The starting design is a nanobody set against the cell wall-active antibiotics response LiaF-like C-terminal domain-containing protein of Sphaerimonospora thailandensis, possibly just one domain of it. All structures and changes in binding described here come from computation, not experiment.

Target sequence: MNGIPKKTGRFVWHPVGAVQIGDYAVSVGEGRLDLSDLALGPGARVRFNASVSVGQLTVIVPATARVEVHGYARLGEVKIGHRVEDGTGVRFDRVLEPEVTGTSDAPTIELHVRAGIGDVEVRPAA

Starting nanobody: QVQLVESGGGLVQAGDSLRVSCAGSGFTFIIKELGWFRQAPGKEREFVASINYFGNTDYADSVRGRFTISRDNAESMMYLQMNSLKPEDTAVYYCAAGKFRLPPETSEEEYRYWGQGTQVTVSS

The two are predicted to dock like this:
Amino acid sequence: MNGIPKKTGRFVWHPVGAVQIGDYAVSVGEGRLDLSDLALGPGARVRFNASVSVGQLTVIVPATARVEVHGYARLGEVKIGHRVEDGTGVRFDRVLEPEVTGTSDAPTIELHVRAGIGDVEVRPAA
Amino acid sequence: QVQLVESGGGLVQAGDSLRVSCAGSGFTFIIKELGWFRQAPGKEREFVASINYFGNTDYADSVRGRFTISRDNAESMMYLQMNSLKPEDTAVYYCAAGKFRLPPETSEEEYRYWGQGTQVTVSS
Repeated sequence: MNGIPKKTGRFVWHPVGAVQIGDYAVSVGEGRLDLSDLALGPGARVRFNASVSVGQLTVIVPATARVEVHGYARLGEVKIGHRVEDGTGVRFDRVLEPEVTGTSDAPTIELHVRAGIGDVEVRPAA
Repeated sequence: QVQLVESGGGLVQAGDSLRVSCAGSGFTFIIKELGWFRQAPGKEREFVASINYFGNTDYADSVRGRFTISRDNAESMMYLQMNSLKPEDTAVYYCAAGKFRLPPETSEEEYRYWGQGTQVTVSS
């Protein structure tokens, strides 16, 4: 992995099913991971890892899921919902609760997002 | 959080040069995309120039070739060198900072942090 960037540019991913759950990475540039249409059954728990070495990363999460966000930036900004932390070695963990009430079986997304140099944003779908 | 303070505005005559500066604070200033916008009386704020982390630049057509944006990350400064100034350049000039972008961004809605502005007046 070291030495030669393999993914430079602007990348957009839109996972919808189980085979697309996993890891998403950009070496230099911009990544957008749109989970708003991800199909999850009641009580499901899945893990996504997303990273950018130099640049920015945006993750859109469904409003119907509980999202456990583990954010890290070596140098930069981590924004989760309306909360922002920035600096060096930023570690910012936050749970985004689902907007839907009246169900106890909301699915859970465990989301690990990392930037080397740059910005990470996790926000609910509009 | 990033804070931005402009300086260097003033009154000059057409054809003169002027350099405006933006002092940034906060650990992440050096990784932000930086830009200059301006607002003339009675007009909407418009894009002037931008510079990203890698030093790539973009300019509005009305200033291309006359204005030069630069950044000094060691001093947490951004500059706009304005040459061959025209009365049409009269405006309040704002520095702005936003997310890392590749290529540089021109839309003001993509900039999160803004300075208070510095007045540049070009008399004929």

Residues are numbered sequentially along each chain, not by an antibody scheme. The nanobody lies across the target's strands and adjoining loops. In CDR1, Ile31 rests on target Leu75, Ile117 and Gly118, while Lys32 forms salt bridges with target Glu77 and Asp119. CDR2 meets target Val28 and Val54, and CDR3 stretches from target Glu30 past Gln56 to Glu77. Each round alters the parent, meaning the best design so far.

## Round 1

What does I31Y/K99V, in CDR1 and CDR3, do? Predicted binding is weaker. Tyrosine enlarges the side chain facing target Leu75, Ile117 and Gly118. Valine gives up Lys99's salt bridge to target Glu121, but also removes a positive charge near target Arg123. The variant has no reliable pose to show how these effects balance.

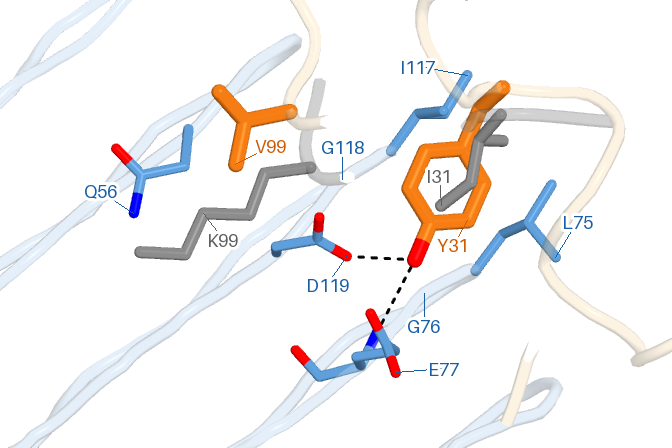
I31Y/K99V near target Gln56, Leu75 and Ile117, with old side chains gray, new ones orange and target residues blue. In every panel, a dashed line is a polar contact in that particular model; the description keeps to bonds found in a majority of the models.

## Round 2

How does K32R/Y53R/Y113E, spanning all three CDRs, fare? The calculation disfavors it. Arginine keeps the charge that pairs binder position 32 with target Glu77 and Asp119, while position 53 loses its ring against target Val54. Glutamate replaces a hydrogen-bond partner of target Glu77 and might repel it, though the binding mode is too uncertain to single out a cause.

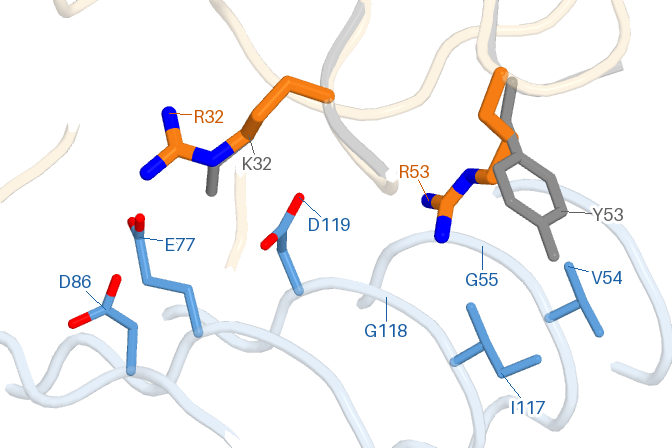
K32R and Y53R overlaid on the parent's pose, near target Val54, Glu77 and Asp119.

## Round 3

What follows from F27L/K32V/L102I, in CDR1 and CDR3? Predicted affinity is lower, and the complex cannot be modelled with confidence. Valine cannot make Lys32's salt bridges, a plausible cost. However, the side chain on target Gly87 also shrinks, and branching changes at binder position 102, whose backbone hydrogen-bonds to target Glu30 in the parent.

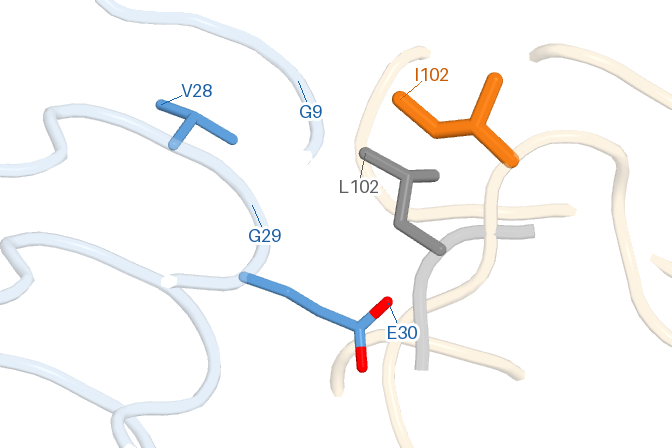
L102I beside target Gly9, Gly29 and Glu30.

## Round 4

What about I31Y alone? This substitution is disfavored by the calculation. A larger, hydroxyl-bearing ring replaces the isoleucine on target Leu75, Ile117 and Gly118. No dependable pose emerges, so the contacts cannot say why it costs this parent something.

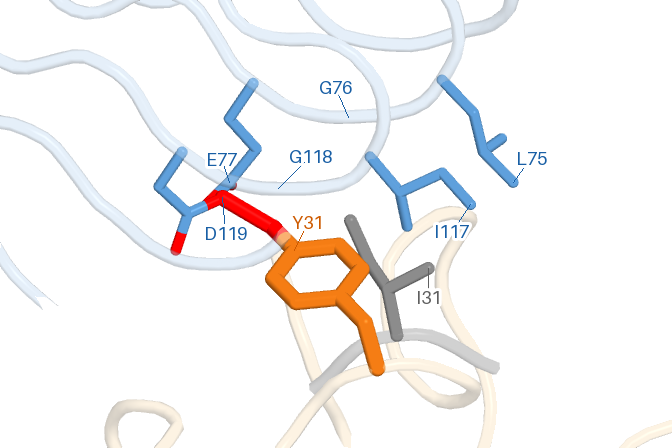
I31Y among target Leu75, Glu77, Ile117 and Asp119.

## Round 5

Where does F54R/L102N, in CDR2 and CDR3, lead? It leads to weaker predicted binding, with the placement unresolved. In the parent, binder Phe54 lies against target Val28 and Val54, and Leu102 bonds to target Glu30 through its backbone. Both replacements are polar, so lost hydrophobic character may matter, but their effects cannot be separated.

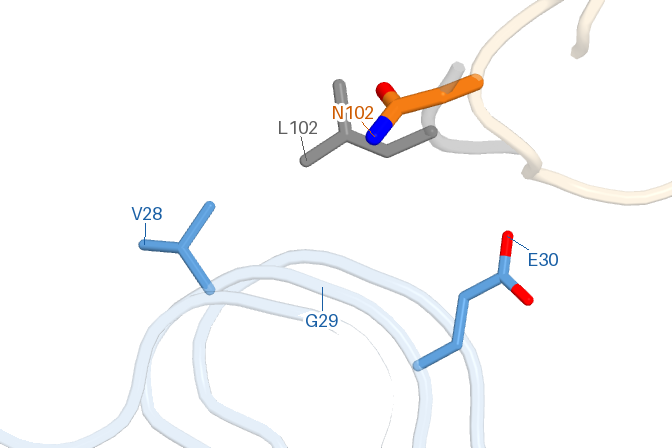
L102N overlaid on the parent's pose, near target Val28, Gly29 and Glu30.

## Round 6

How does Y53R/Y113W, in CDR2 and CDR3, compare? Predicted affinity falls. Arginine puts a charge where binder Tyr53 meets target Val54, and tryptophan lacks the hydroxyl that Tyr113 can offer target Glu77. Either could hurt, and there is no trustworthy pose to decide between them.

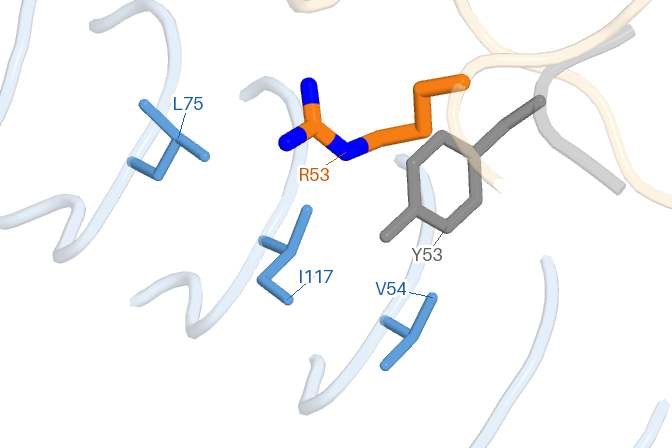
Y53R near target Val54, Leu75 and Ile117.

## Round 7

What is the effect of K99N/R101E in CDR3? The calculation disfavors the pair and finds no convincing arrangement. The parent's salt bridges from these positions to target Glu121 and Glu30 are no longer possible. Binder Glu101 might attract target Arg10, but it might also repel target Glu30.

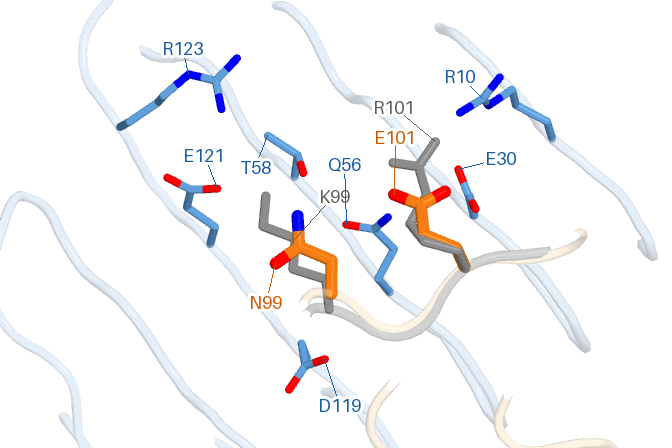
K99N/R101E overlaid on the parent's pose, near target Arg10, Glu30, Gln56 and Glu121.

## Round 8

What happens with K32R/K99G/E105G, in CDR1 and CDR3? Binding is predicted to weaken. Binder position 32 stays positive, position 99 loses the side chain that meets target Gln56 and Glu121, and Glu105 has no lasting contact to lose. The glycines may loosen CDR3, although the uncertain pose leaves that a guess.

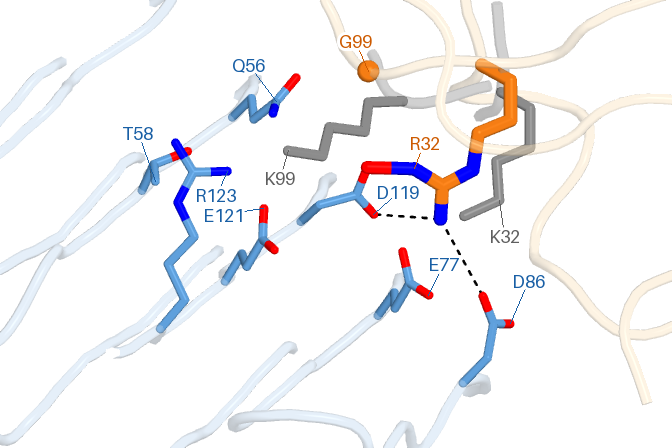
K32R and K99G near target Gln56, Glu77, Asp119 and Glu121.

## Round 9

And K99V by itself? Predicted affinity is lower, again without a well-defined complex. Valine is shorter than lysine and cannot pair with target Glu121. This parent may rely on that salt bridge, which need not hold in other sequence contexts.

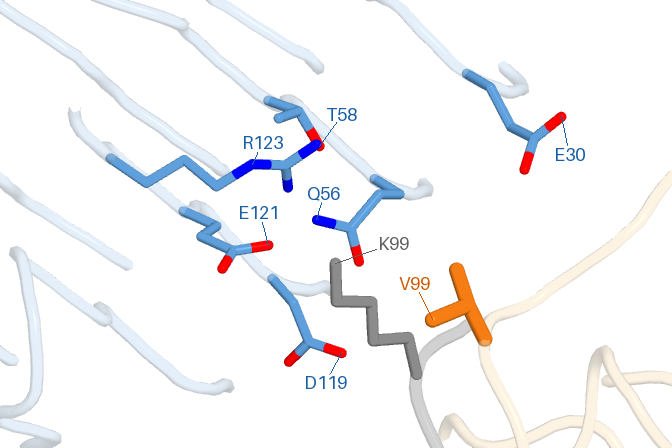
K99V near target Gln56, Asp119, Glu121 and Arg123.

## Round 10

What does F27K/I31Y/K99A, in CDR1 and CDR3, bring? Predicted binding is far stronger, and this variant becomes the parent. Binder Tyr31 keeps isoleucine's contacts, extends to target Gly76 and Asp119, and hydrogen-bonds to Asp119 and the backbones of Glu77 and Gly118. Glycines leave backbone exposed, which probably suits a flat ring with a polar tip.

Binder Ala99 still meets target Gln56, shedding both the Glu121 salt bridge and the like charge near Arg123. Lys27 rests on target Gly87 as phenylalanine did. Binder Ile30 gains contact with target Leu75, while Leu102 loses its backbone bond to target Glu30. Since I31Y alone is disfavored, the gain belongs to the combination.

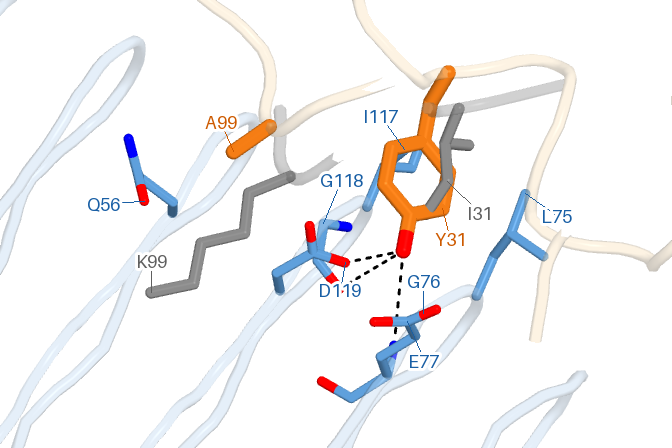
I31Y and K99A near target Gln56, Leu75, Glu77 and Asp119.

## Round 11

How does A99V/P103N in CDR3 turn out? The calculation favors it, so both substitutions carry forward. Binder Val99 reaches target Asp119 as well as Gln56, while Asn103, replacing a proline with no steady contact, only grazes target Glu30. Binder Phe100 gains packing on Gln56 and a backbone bond to Asp119, and Leu102 reaches target Gly9, though Arg101 loses packing on Glu30.

The loop may be seated better, through either substitution or both. Valine at 99, disfavored in the starting design, is evidently acceptable in this setting.

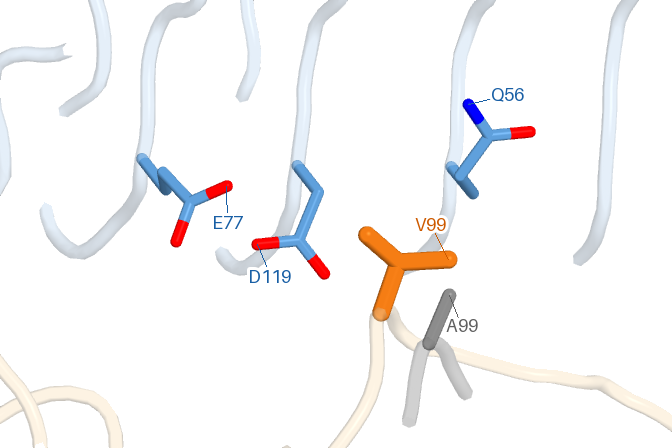
A99V beside target Gln56, Glu77 and Asp119.

## Round 12

What does F100K do to CDR3? Predicted affinity drops sharply, and no reliable pose remains. In the parent, Phe100 covers target Gly29, Val54, Gly55 and Gln56, and its backbone bonds to Asp119. A flexible, charged lysine is probably a poor replacement for a ring on this flat, uncharged patch.

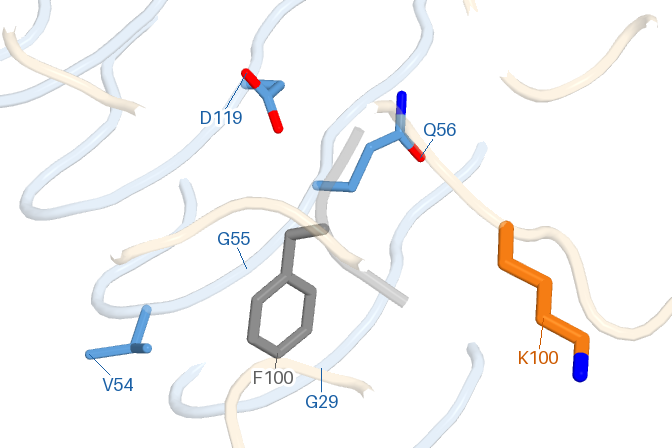
F100K overlaid on the parent's pose, near target Gly29, Val54, Gly55 and Gln56.

## Round 13

What comes of E33L in CDR1? Predicted binding is stronger, and the substitution is kept. Neither residue touches the target steadily, so direct contacts do not explain the gain. Binder Arg101 regains packing on target Glu30 and again nears target Arg10. Removing a negative charge may help the approach to an acidic surface, or leucine may support the binder's loops.

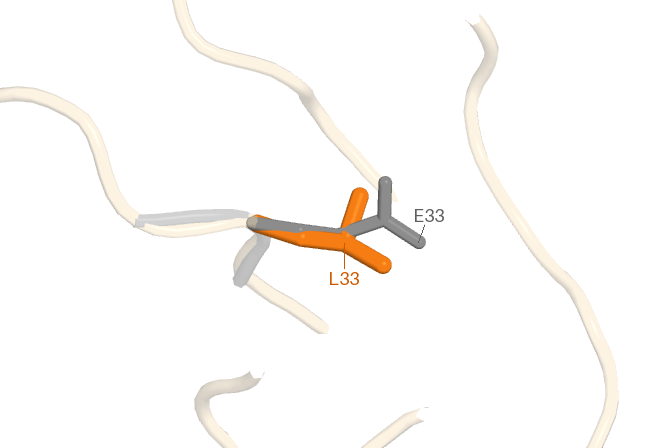
E33L, with no target residue close enough to be drawn.

## Round 14

How does L102H in CDR3 perform? It is disfavored by the calculation. Histidine preserves the packing and backbone bond with target Glu30, but loses leucine's contacts with target Gly9 and Gly29. Binder Phe54 now rests on target Val28, and Arg101 no longer crowds target Arg10, apparently without compensating. Leucine's nonpolar shape seems to fit these glycines better.

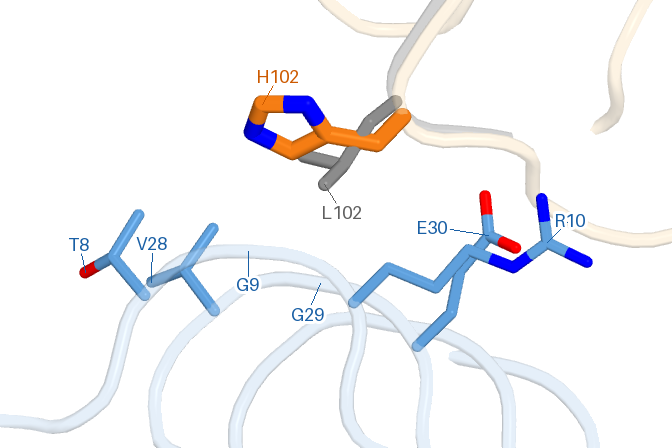
L102H near target Gly9, Gly29 and Glu30.

## Round 15

What does F54N in CDR2 change? Predicted affinity stays about the same, and the parent is retained. Binder Phe54 only brushes target Val28 in this parent, and asparagine makes no steady contact, so there is probably little to lose. Binder Tyr31 also gives up its contact with target Leu75 and its bond to the Glu77 backbone, with no evident net cost.

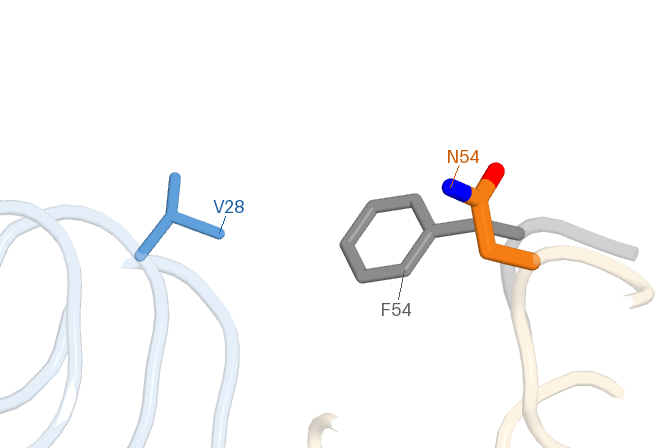
F54N near target Val28.

## Round 16

What results from I30M/V99Y/R101N, in CDR1 and CDR3? Predicted binding is much weaker. Binder Tyr99 adds packing and a hydrogen bond with target Glu121, but Met30 loses isoleucine's contact with target Leu75. Asn101 merely skims target Glu30 and Gln56, without arginine's salt bridge.

Further losses are binder Phe100's packing on target Gln56, Leu102's packing on Glu30, and Arg112's salt bridge to Glu77. The bulky tyrosine may displace the loop, or the missing arginine may release it; the substitutions cannot be judged separately.

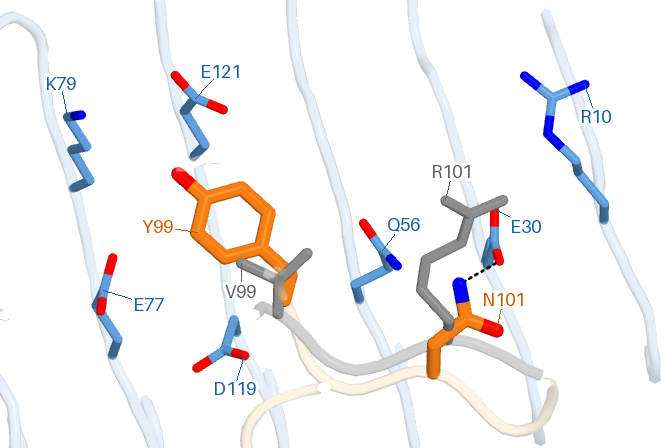
V99Y and R101N near target Glu30, Gln56, Asp119 and Glu121.

## What the target asks of a binder

The best design is the round 13 variant, F27K/I31Y/E33L/K99V/P103N relative to the start. Its predicted binding is far stronger, and its interface is modelled with confidence.

Final nanobody: QVQLVESGGGLVQAGDSLRVSCAGSGKTFIYKLLGWFRQAPGKEREFVASINYFGNTDYADSVRGRFTISRDNAESMMYLQMNSLKPEDTAVYYCAAGVFRLNPETSEEEYRYWGQGTQVTVSS

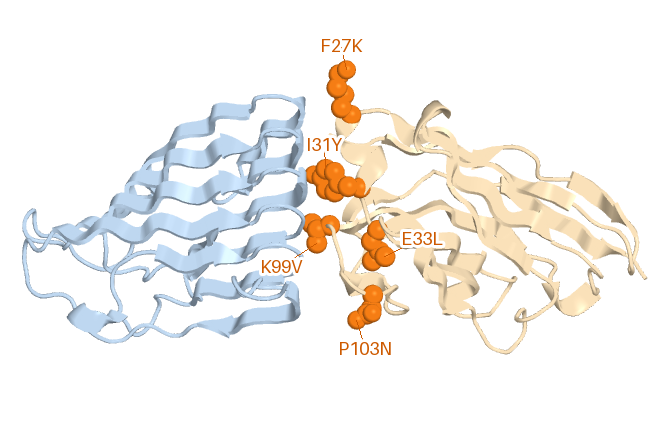
The final complex, with the target pale blue, the binder pale orange and side chains that differ from the start as orange spheres.

The predictions favor a binder that covers the target's glycine-rich surfaces and pairs with the acidic residues around them. The clearest preferences are Phe100 over target Gly29, Gly55 and Gln56, and Leu102 against target Gly9, Gly29 and Glu30. Lysine at 100 and histidine at 102 are best avoided.

Binder Tyr31 supplies packing and hydrogen bonds around target Gly76, Glu77, Gly118 and Asp119, with Ile30 on target Leu75. It is favored only in designs that also carry Lys27 and a small nonpolar residue at 99. Those positions are best chosen together, since Tyr31 and Val99, separately or paired, lower the starting design's predicted affinity.

The modelled charge pairs link binder Lys32 to target Glu77 and Asp119, Arg101 to Glu30, and Arg112 to Glu77 and Glu121, while Tyr113 hydrogen-bonds to Glu77. Variants replacing Lys32, Arg101 or Tyr113 are all disfavored, though each carries other substitutions, so keeping these residues is a cautious choice. Away from the main contacts, the predictions prefer leucine to glutamate at binder position 33 and tolerate asparagine at 54.